Q: How does a small helical binder engage a patch of greasy side chains bordered by charged ones? The target is a DUF4219 domain-containing protein from Pentapetalae, possibly a single domain of it.

Target sequence: MSEDKTLTKIPHFDGHYDHWSELMENLLRDKGLWSLVEEGVTEPAAGVELTTVQKKSLDDLKTKDHQVKHYLFQAIDRVVFEQILDRKTSKIIWESLKKKFGGNERVKRSLLQTLRRDFEVLVMKNEETIDDYFKRMMIVSNKMRSNGEEMSDSKIVEKILRTLTE

Starting minibinder: MSAREALFRIFATVPAERAREARRSGDDEKYRELRRLEGLFEYFARHPSPDSAIRRAMLDTRRVFFQ

A: It has to bury the nonpolar surface while accommodating the charges, here using its first and third helices. These structures are predicted, and every verdict on binding is computed from their interfaces, not measured. Residues numbered up to 67 are the binder's; those above 120 are the target's.

Q: The first step puts lysine in place of Arg4, which forms a salt bridge from the first helix to the target's Asp131. Does that raise, lower or preserve binding?

A: It preserves predicted binding, so the starting design remains the current lead. Lysine only grazes Asp131, suggesting that the bridge contributes little.

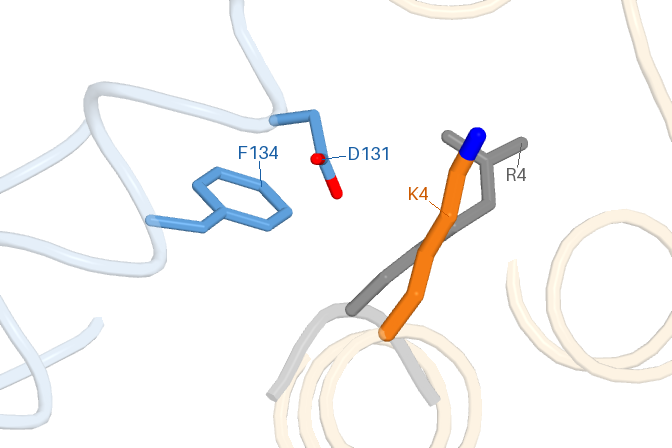
Lysine (orange) in place of Arg4 (gray), with the target's Asp131 and Phe134 in blue. These views use one predicted model apiece and draw its polar contacts as dashes; the text counts only contacts that most of the models share.

Q: Leu7 rests on the target's Phe134, Met138 and Ile160. In the third helix, Ile54 meets Ile130, and Met58 meets Ile130, Phe134 and Leu164. With isoleucine in place of Leu7, valine in place of Ile54 and tryptophan in place of Met58, does the hold change?

A: Yes, the predicted hold is far weaker. All three keep their partners and tryptophan also reaches Ile160, but the binder's Phe11 loses Phe134. The bulky ring may disturb the fit, though no replacement is isolated.

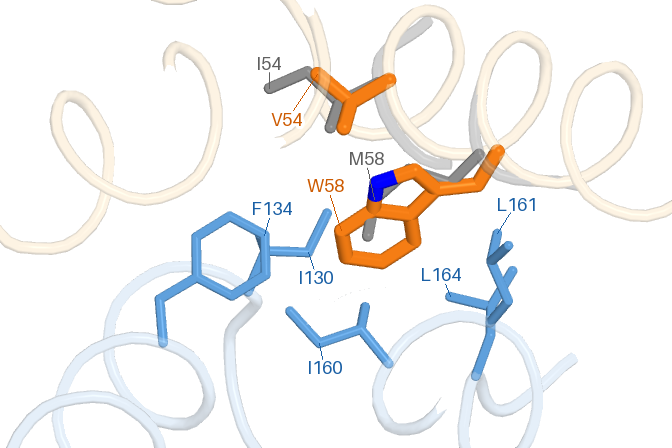
Tryptophan in place of Met58 and valine in place of Ile54, near the target's Ile130, Phe134 and Leu164.

Q: Leucine alone in place of Met58, against that same nonpolar cluster: good idea or bad?

A: Good: predicted affinity rises, and this becomes the current lead. The partners are unchanged, so contacts alone don't explain it. Branched, less flexible leucine may fit them more snugly.

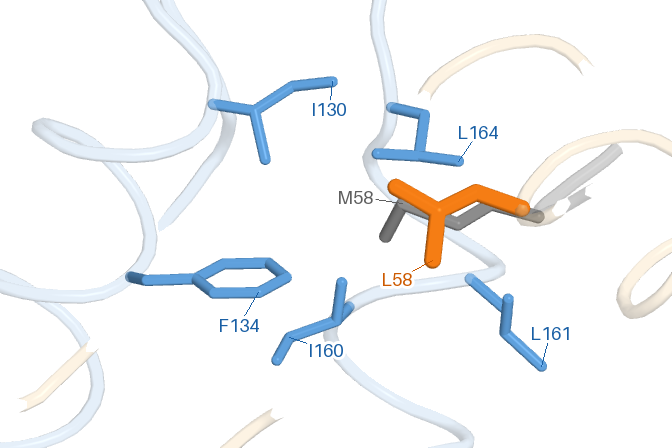
Leucine in place of Met58, beside the target's Ile130, Phe134 and Leu164.

Q: Next come tyrosine in place of Leu58, lysine in place of Arg62 and tyrosine in place of Phe65. Arg62 and Phe65 lie against the target's Leu161; Arg62 also hydrogen-bonds to its backbone and pairs with Glu166. Does binding rise, fall or hold?

A: It falls steeply in the prediction. Lys62 keeps only the packing, Tyr65 adds Glu158, and the binder's Arg18 loses its salt bridge to Glu158. Tyr58 retains leucine's partners, but its large, polar-tipped ring may suit them poorly.

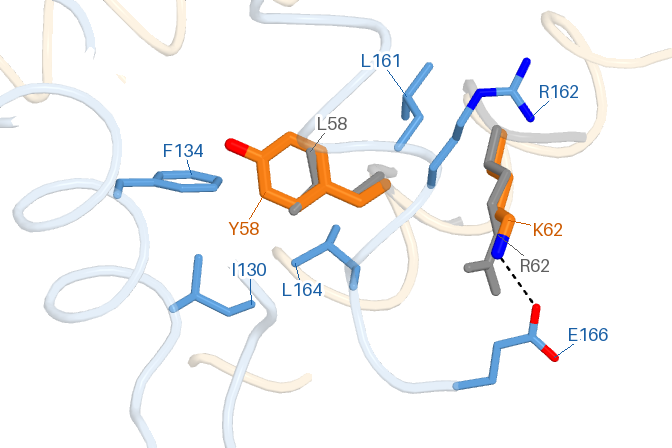
Tyrosine in place of Leu58 and lysine in place of Arg62, near the target's Phe134, Leu161 and Glu166.

Q: At those same positions, does the binder hold differently with phenylalanine in place of Leu58, valine in place of Arg62 and leucine in place of Phe65?

A: Yes, it is predicted to hold far worse. No reliable bound arrangement emerges, so there are no contacts to interpret. An aromatic at 58 is again a suspect, but only that.

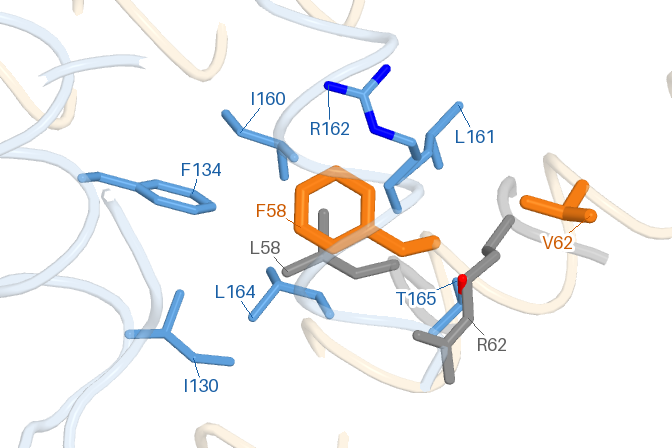
Phenylalanine in place of Leu58 and valine in place of Arg62, with the target's Phe134, Leu161 and Leu164.

Q: Arg4 pairs with the target's Asp131, Arg18 pairs with Glu158, and Arg55 hydrogen-bonds to Thr165. Aspartate in place of Arg4, leucine in place of Arg18 and glutamate in place of Arg55: good idea or bad?

A: Bad; expected affinity drops sharply. Asp4 brings negative charge close to Asp131, Leu18 has no lasting contact, and Glu55 merely brushes Ile130. Repulsion and lost polar bonds probably combine at this acidic border.

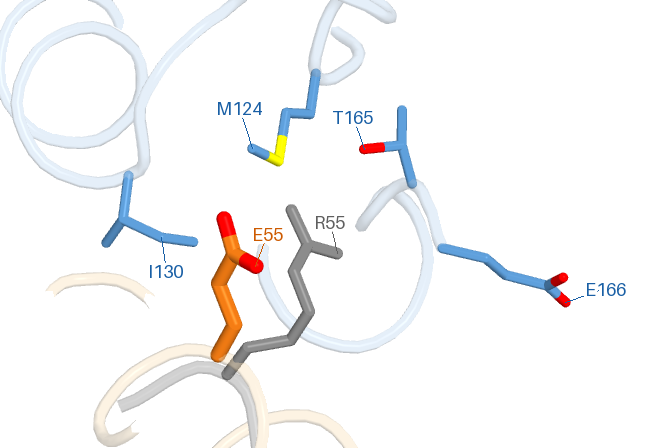
Glutamate in place of Arg55, near the target's Ile130, Thr165 and Glu166.

Q: Take glutamate in place of Arg20, glutamine in place of Arg46 and glycine in place of Ser52. The originals, one per helix, make no consistent target contact. Is binding raised, lowered or preserved?

A: Preserved, by the prediction. The new residues also stay off the target, which probably explains the tolerance.

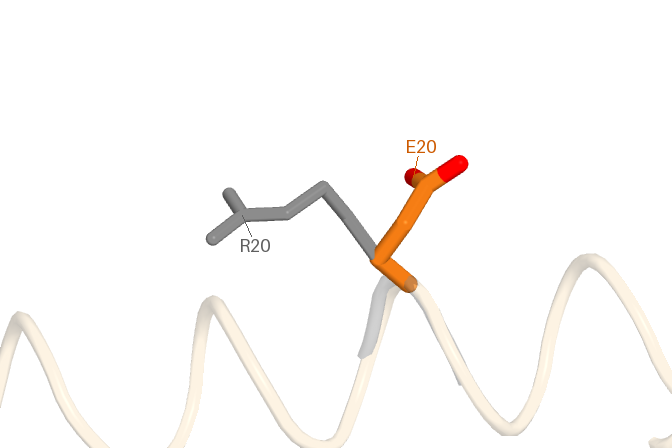
Glutamate in place of Arg20, with no target residue close enough to show.

Q: Ala16 in the first helix is also off the interface. Does glycine in place of Ala16 alter the hold?

A: Not really; the computed hold is much as before. Glycine can loosen a helix, but it makes no lasting contact and no cost shows here.

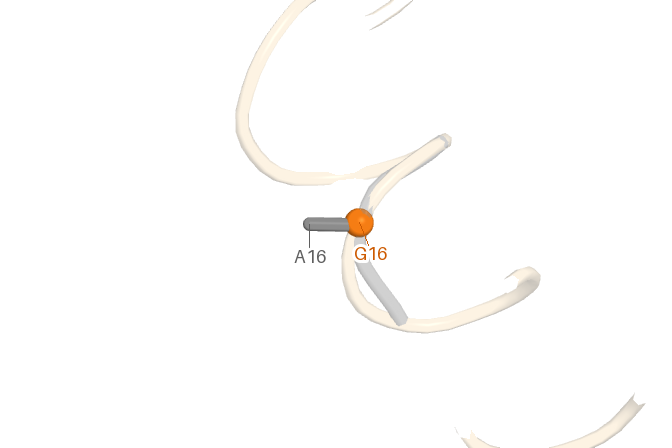
Glycine in place of Ala16, with no target residue nearby.

Q: Isoleucine in place of Val64, a third-helix residue without a regular target partner: good idea or bad?

A: Neither; predicted binding holds steady. Isoleucine finds no partner either. Elsewhere, the binder's Asp51 and Arg62 gain hydrogen bonds to the target's backbone, apparently without benefit.

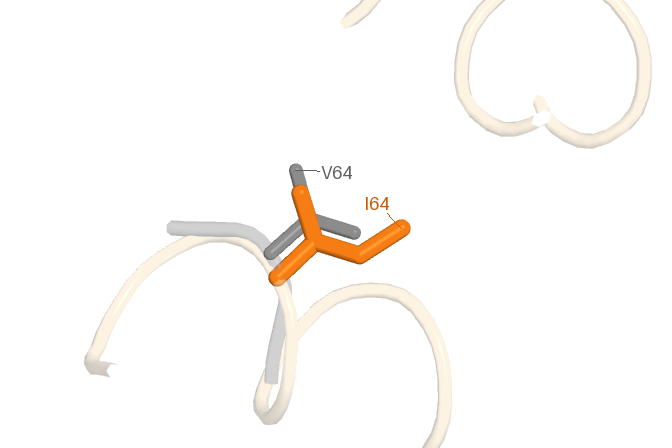
Isoleucine in place of Val64, with no target residue in range.

Q: Val14 sits against the target's Asp153, Ser154 and Val157. Does arginine in place of Val14 raise, lower or preserve binding?

A: The prediction preserves it. Arginine keeps only Val157, and Arg18 loses its salt bridge. Meanwhile Asp51 again bonds to the backbone of Ile130, so the changes may balance.

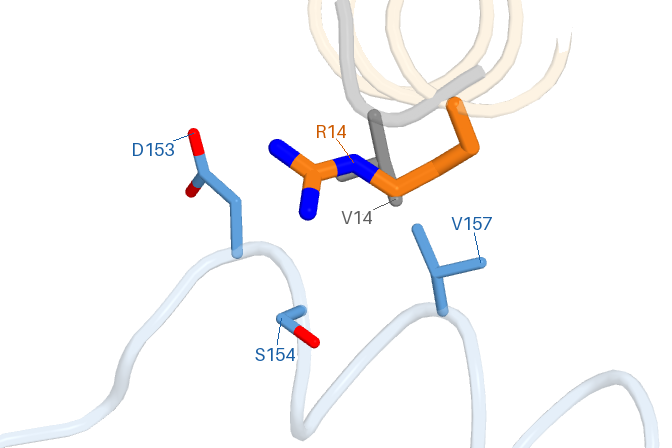
Arginine in place of Val14, beside the target's Asp153, Ser154 and Val157.

Q: Leu7 touches the target's Phe134, Met138 and Ile160, Pro15 has no regular partner, and Asp51 skims Ile130. With alanine in place of Leu7, alanine in place of Pro15 and glutamate in place of Asp51, is the hold different?

A: Yes, it is predicted to be far stronger, and this becomes the current lead, retaining Leu58. Ala7 gives up Ile160, Ala15 stays off the target, and Glu51 packs against Ile130 and hydrogen-bonds to its backbone. The binder's Ile10 gains Met138, and Arg18 bonds to Ser154. A smaller residue 7, a helix relieved of proline and glutamate's longer reach could each help; the credit cannot be divided.

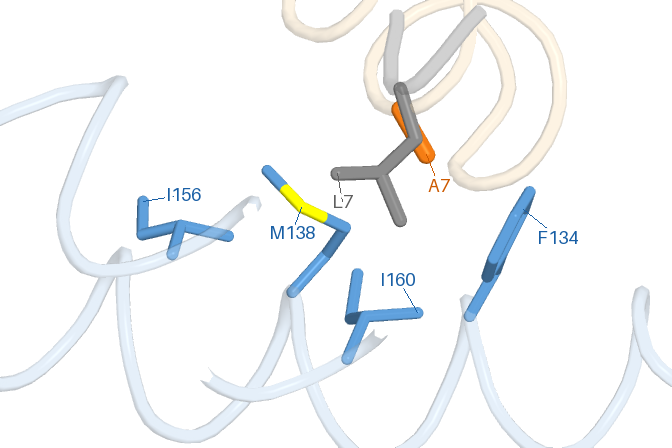
Alanine in place of Leu7, near the target's Phe134, Met138 and Ile160.

Q: In this lead, Arg4 still packs and pairs with the target's Asp131. Glutamine in place of Arg4: good idea or bad?

A: Neither, as modelled affinity hardly moves. Glutamine packs there too and makes a hydrogen bond, so positive charge seems optional.

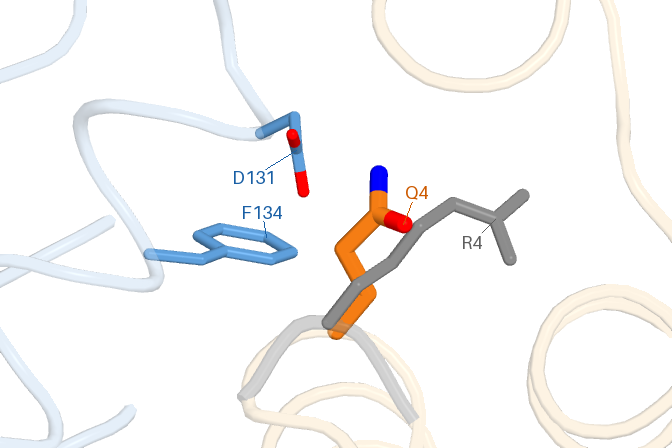
Glutamine in place of Arg4, near the target's Asp131 and Phe134.

Q: Now isoleucine in place of Val14, against the target's Asp153, Ser154 and Val157. Does binding go up, go down or stay level?

A: It stays level in the prediction. Isoleucine keeps those partners, while Ala7 loses Met138. As with arginine, this spot seems to have spare room.

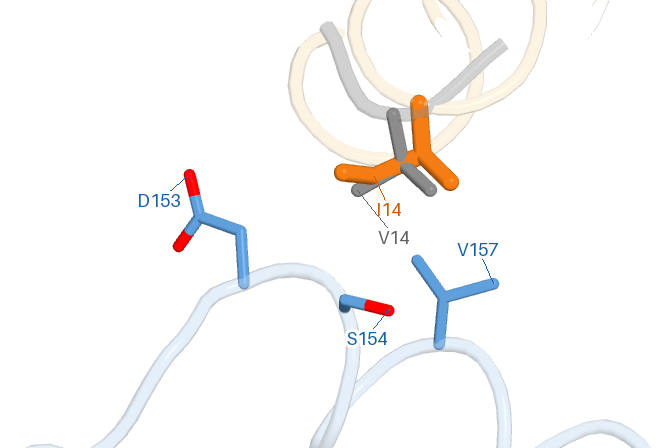
Isoleucine in place of Val14, beside the target's Asp153, Ser154 and Val157.

Q: Phe11 contacts the target's Phe134, Val157, Ile160 and Leu161, Thr13 grazes Asp153, and Arg62 packs on Leu161 and bonds to its backbone. Does the hold change with leucine in place of Phe11, tryptophan in place of Thr13 and lysine in place of Arg62?

A: Not appreciably, in the model. Leu11 keeps Phe134 and Val157, Trp13 only grazes Asp153, and Lys62 packs without the hydrogen bond. The contacts don't explain this tolerance, but it suggests that Lys62 alone does not account for the earlier drop with the tyrosines.

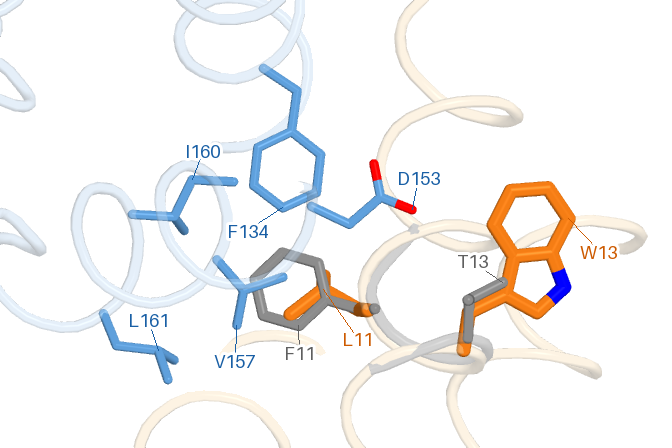
Leucine in place of Phe11 and tryptophan in place of Thr13, near the target's Phe134, Asp153 and Val157.

Q: Asparagine in place of Ala3, which leans on the target's Lys135 and Met138: good idea or bad?

A: Neither; expected binding is about the same. Asparagine keeps both contacts, and this edge position probably leaves its amide exposed to water.

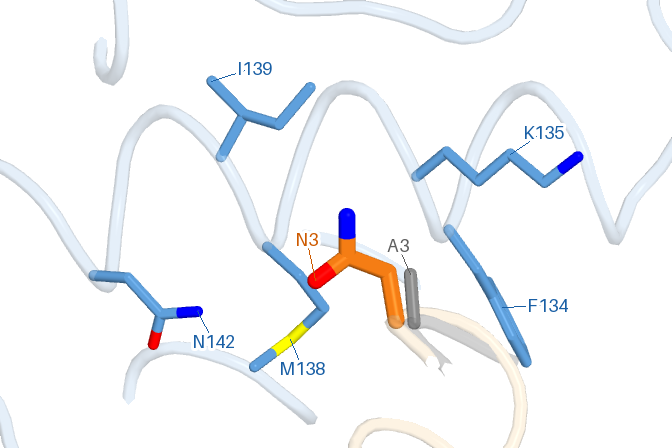
Asparagine in place of Ala3, near the target's Lys135 and Met138.

Q: Does methionine in place of Arg4, the partner of the target's Asp131, raise, lower or preserve binding?

A: It preserves predicted binding. Methionine lies against Asp131 and Phe134, while Ala7 loses Met138, Phe11 loses Phe134 and Arg62 pairs with Glu166. The salt bridge at 4 again looks dispensable.

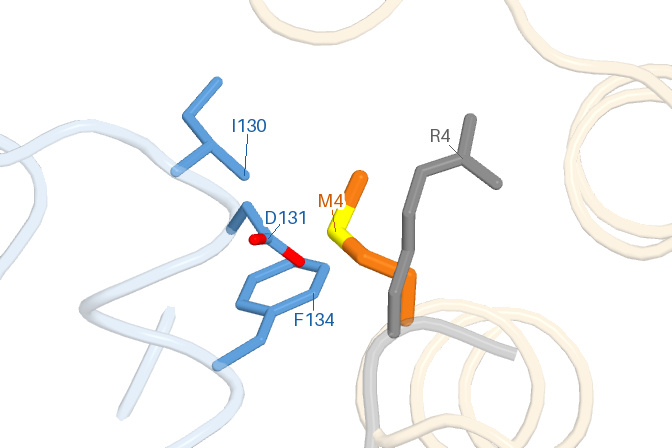
Methionine in place of Arg4, beside the target's Asp131 and Phe134.

Q: Ile10 touches the target's Met138 and Asp153, Arg18 bonds to Ser154 and Glu158, and Leu58 nestles among Ile130, Phe134, Leu161 and Leu164. With valine in place of Ile10, lysine in place of Arg18 and glutamate in place of Leu58, does the hold differ?

A: Yes, the predicted hold weakens greatly. Val10 loses Met138, Lys18 keeps only the salt bridge, and Glu58 scarcely reaches the cluster. A charge facing nonpolar residues is the likeliest cause, though it is not isolated.

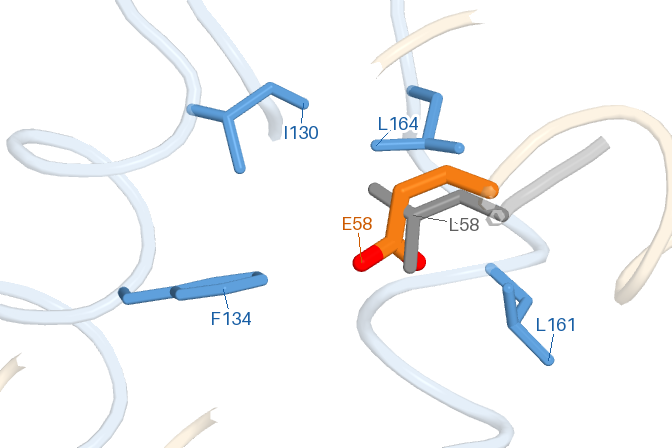
Glutamate in place of Leu58, among the target's Ile130, Phe134, Leu161 and Leu164.

Q: Which design is best overall?

A: The one carrying Ala7, Ala15, Glu51 and Leu58. Its interface is confidently modelled, and its predicted binding is far better than the starting design's.

Final sequence: MSAREAAFRIFATVAAERAREARRSGDDEKYRELRRLEGLFEYFARHPSPESAIRRALLDTRRVFFQ

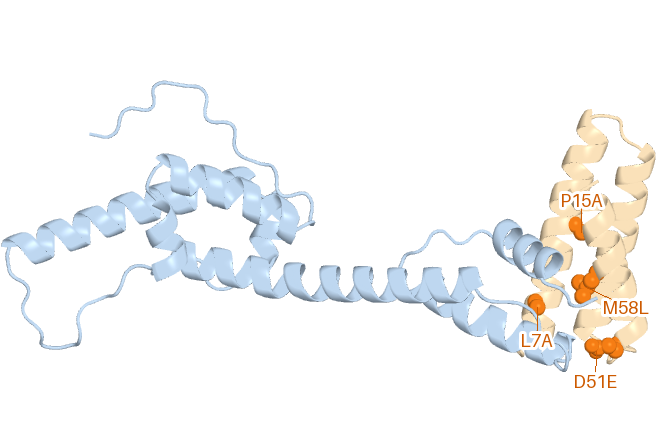
The final complex, with the target pale blue, the binder pale orange and the changed side chains as orange spheres.

Q: What does this target want from a binder?

A: The predictions favor nonpolar coverage of the target's Ile130, Phe134, Met138, Val157, Leu161 and Leu164. Leucine at binder position 58 is the best-supported single choice, and alanines at 7 and 15 with glutamate at 51 are favored as a set. Phe8, Ile10, Phe11, Ile54, Phe65 and Phe66 supply further packing, although leucine at 11 is tolerated in one combination. Arg18, Arg55 and Arg62 make polar bonds along the border, while positions 3, 4 and 14 allow some variety.

The predictions argue against an aromatic or glutamate at 58, and against trading the border arginines for acidic or nonpolar residues all at once. Both cautions rest on combined replacements.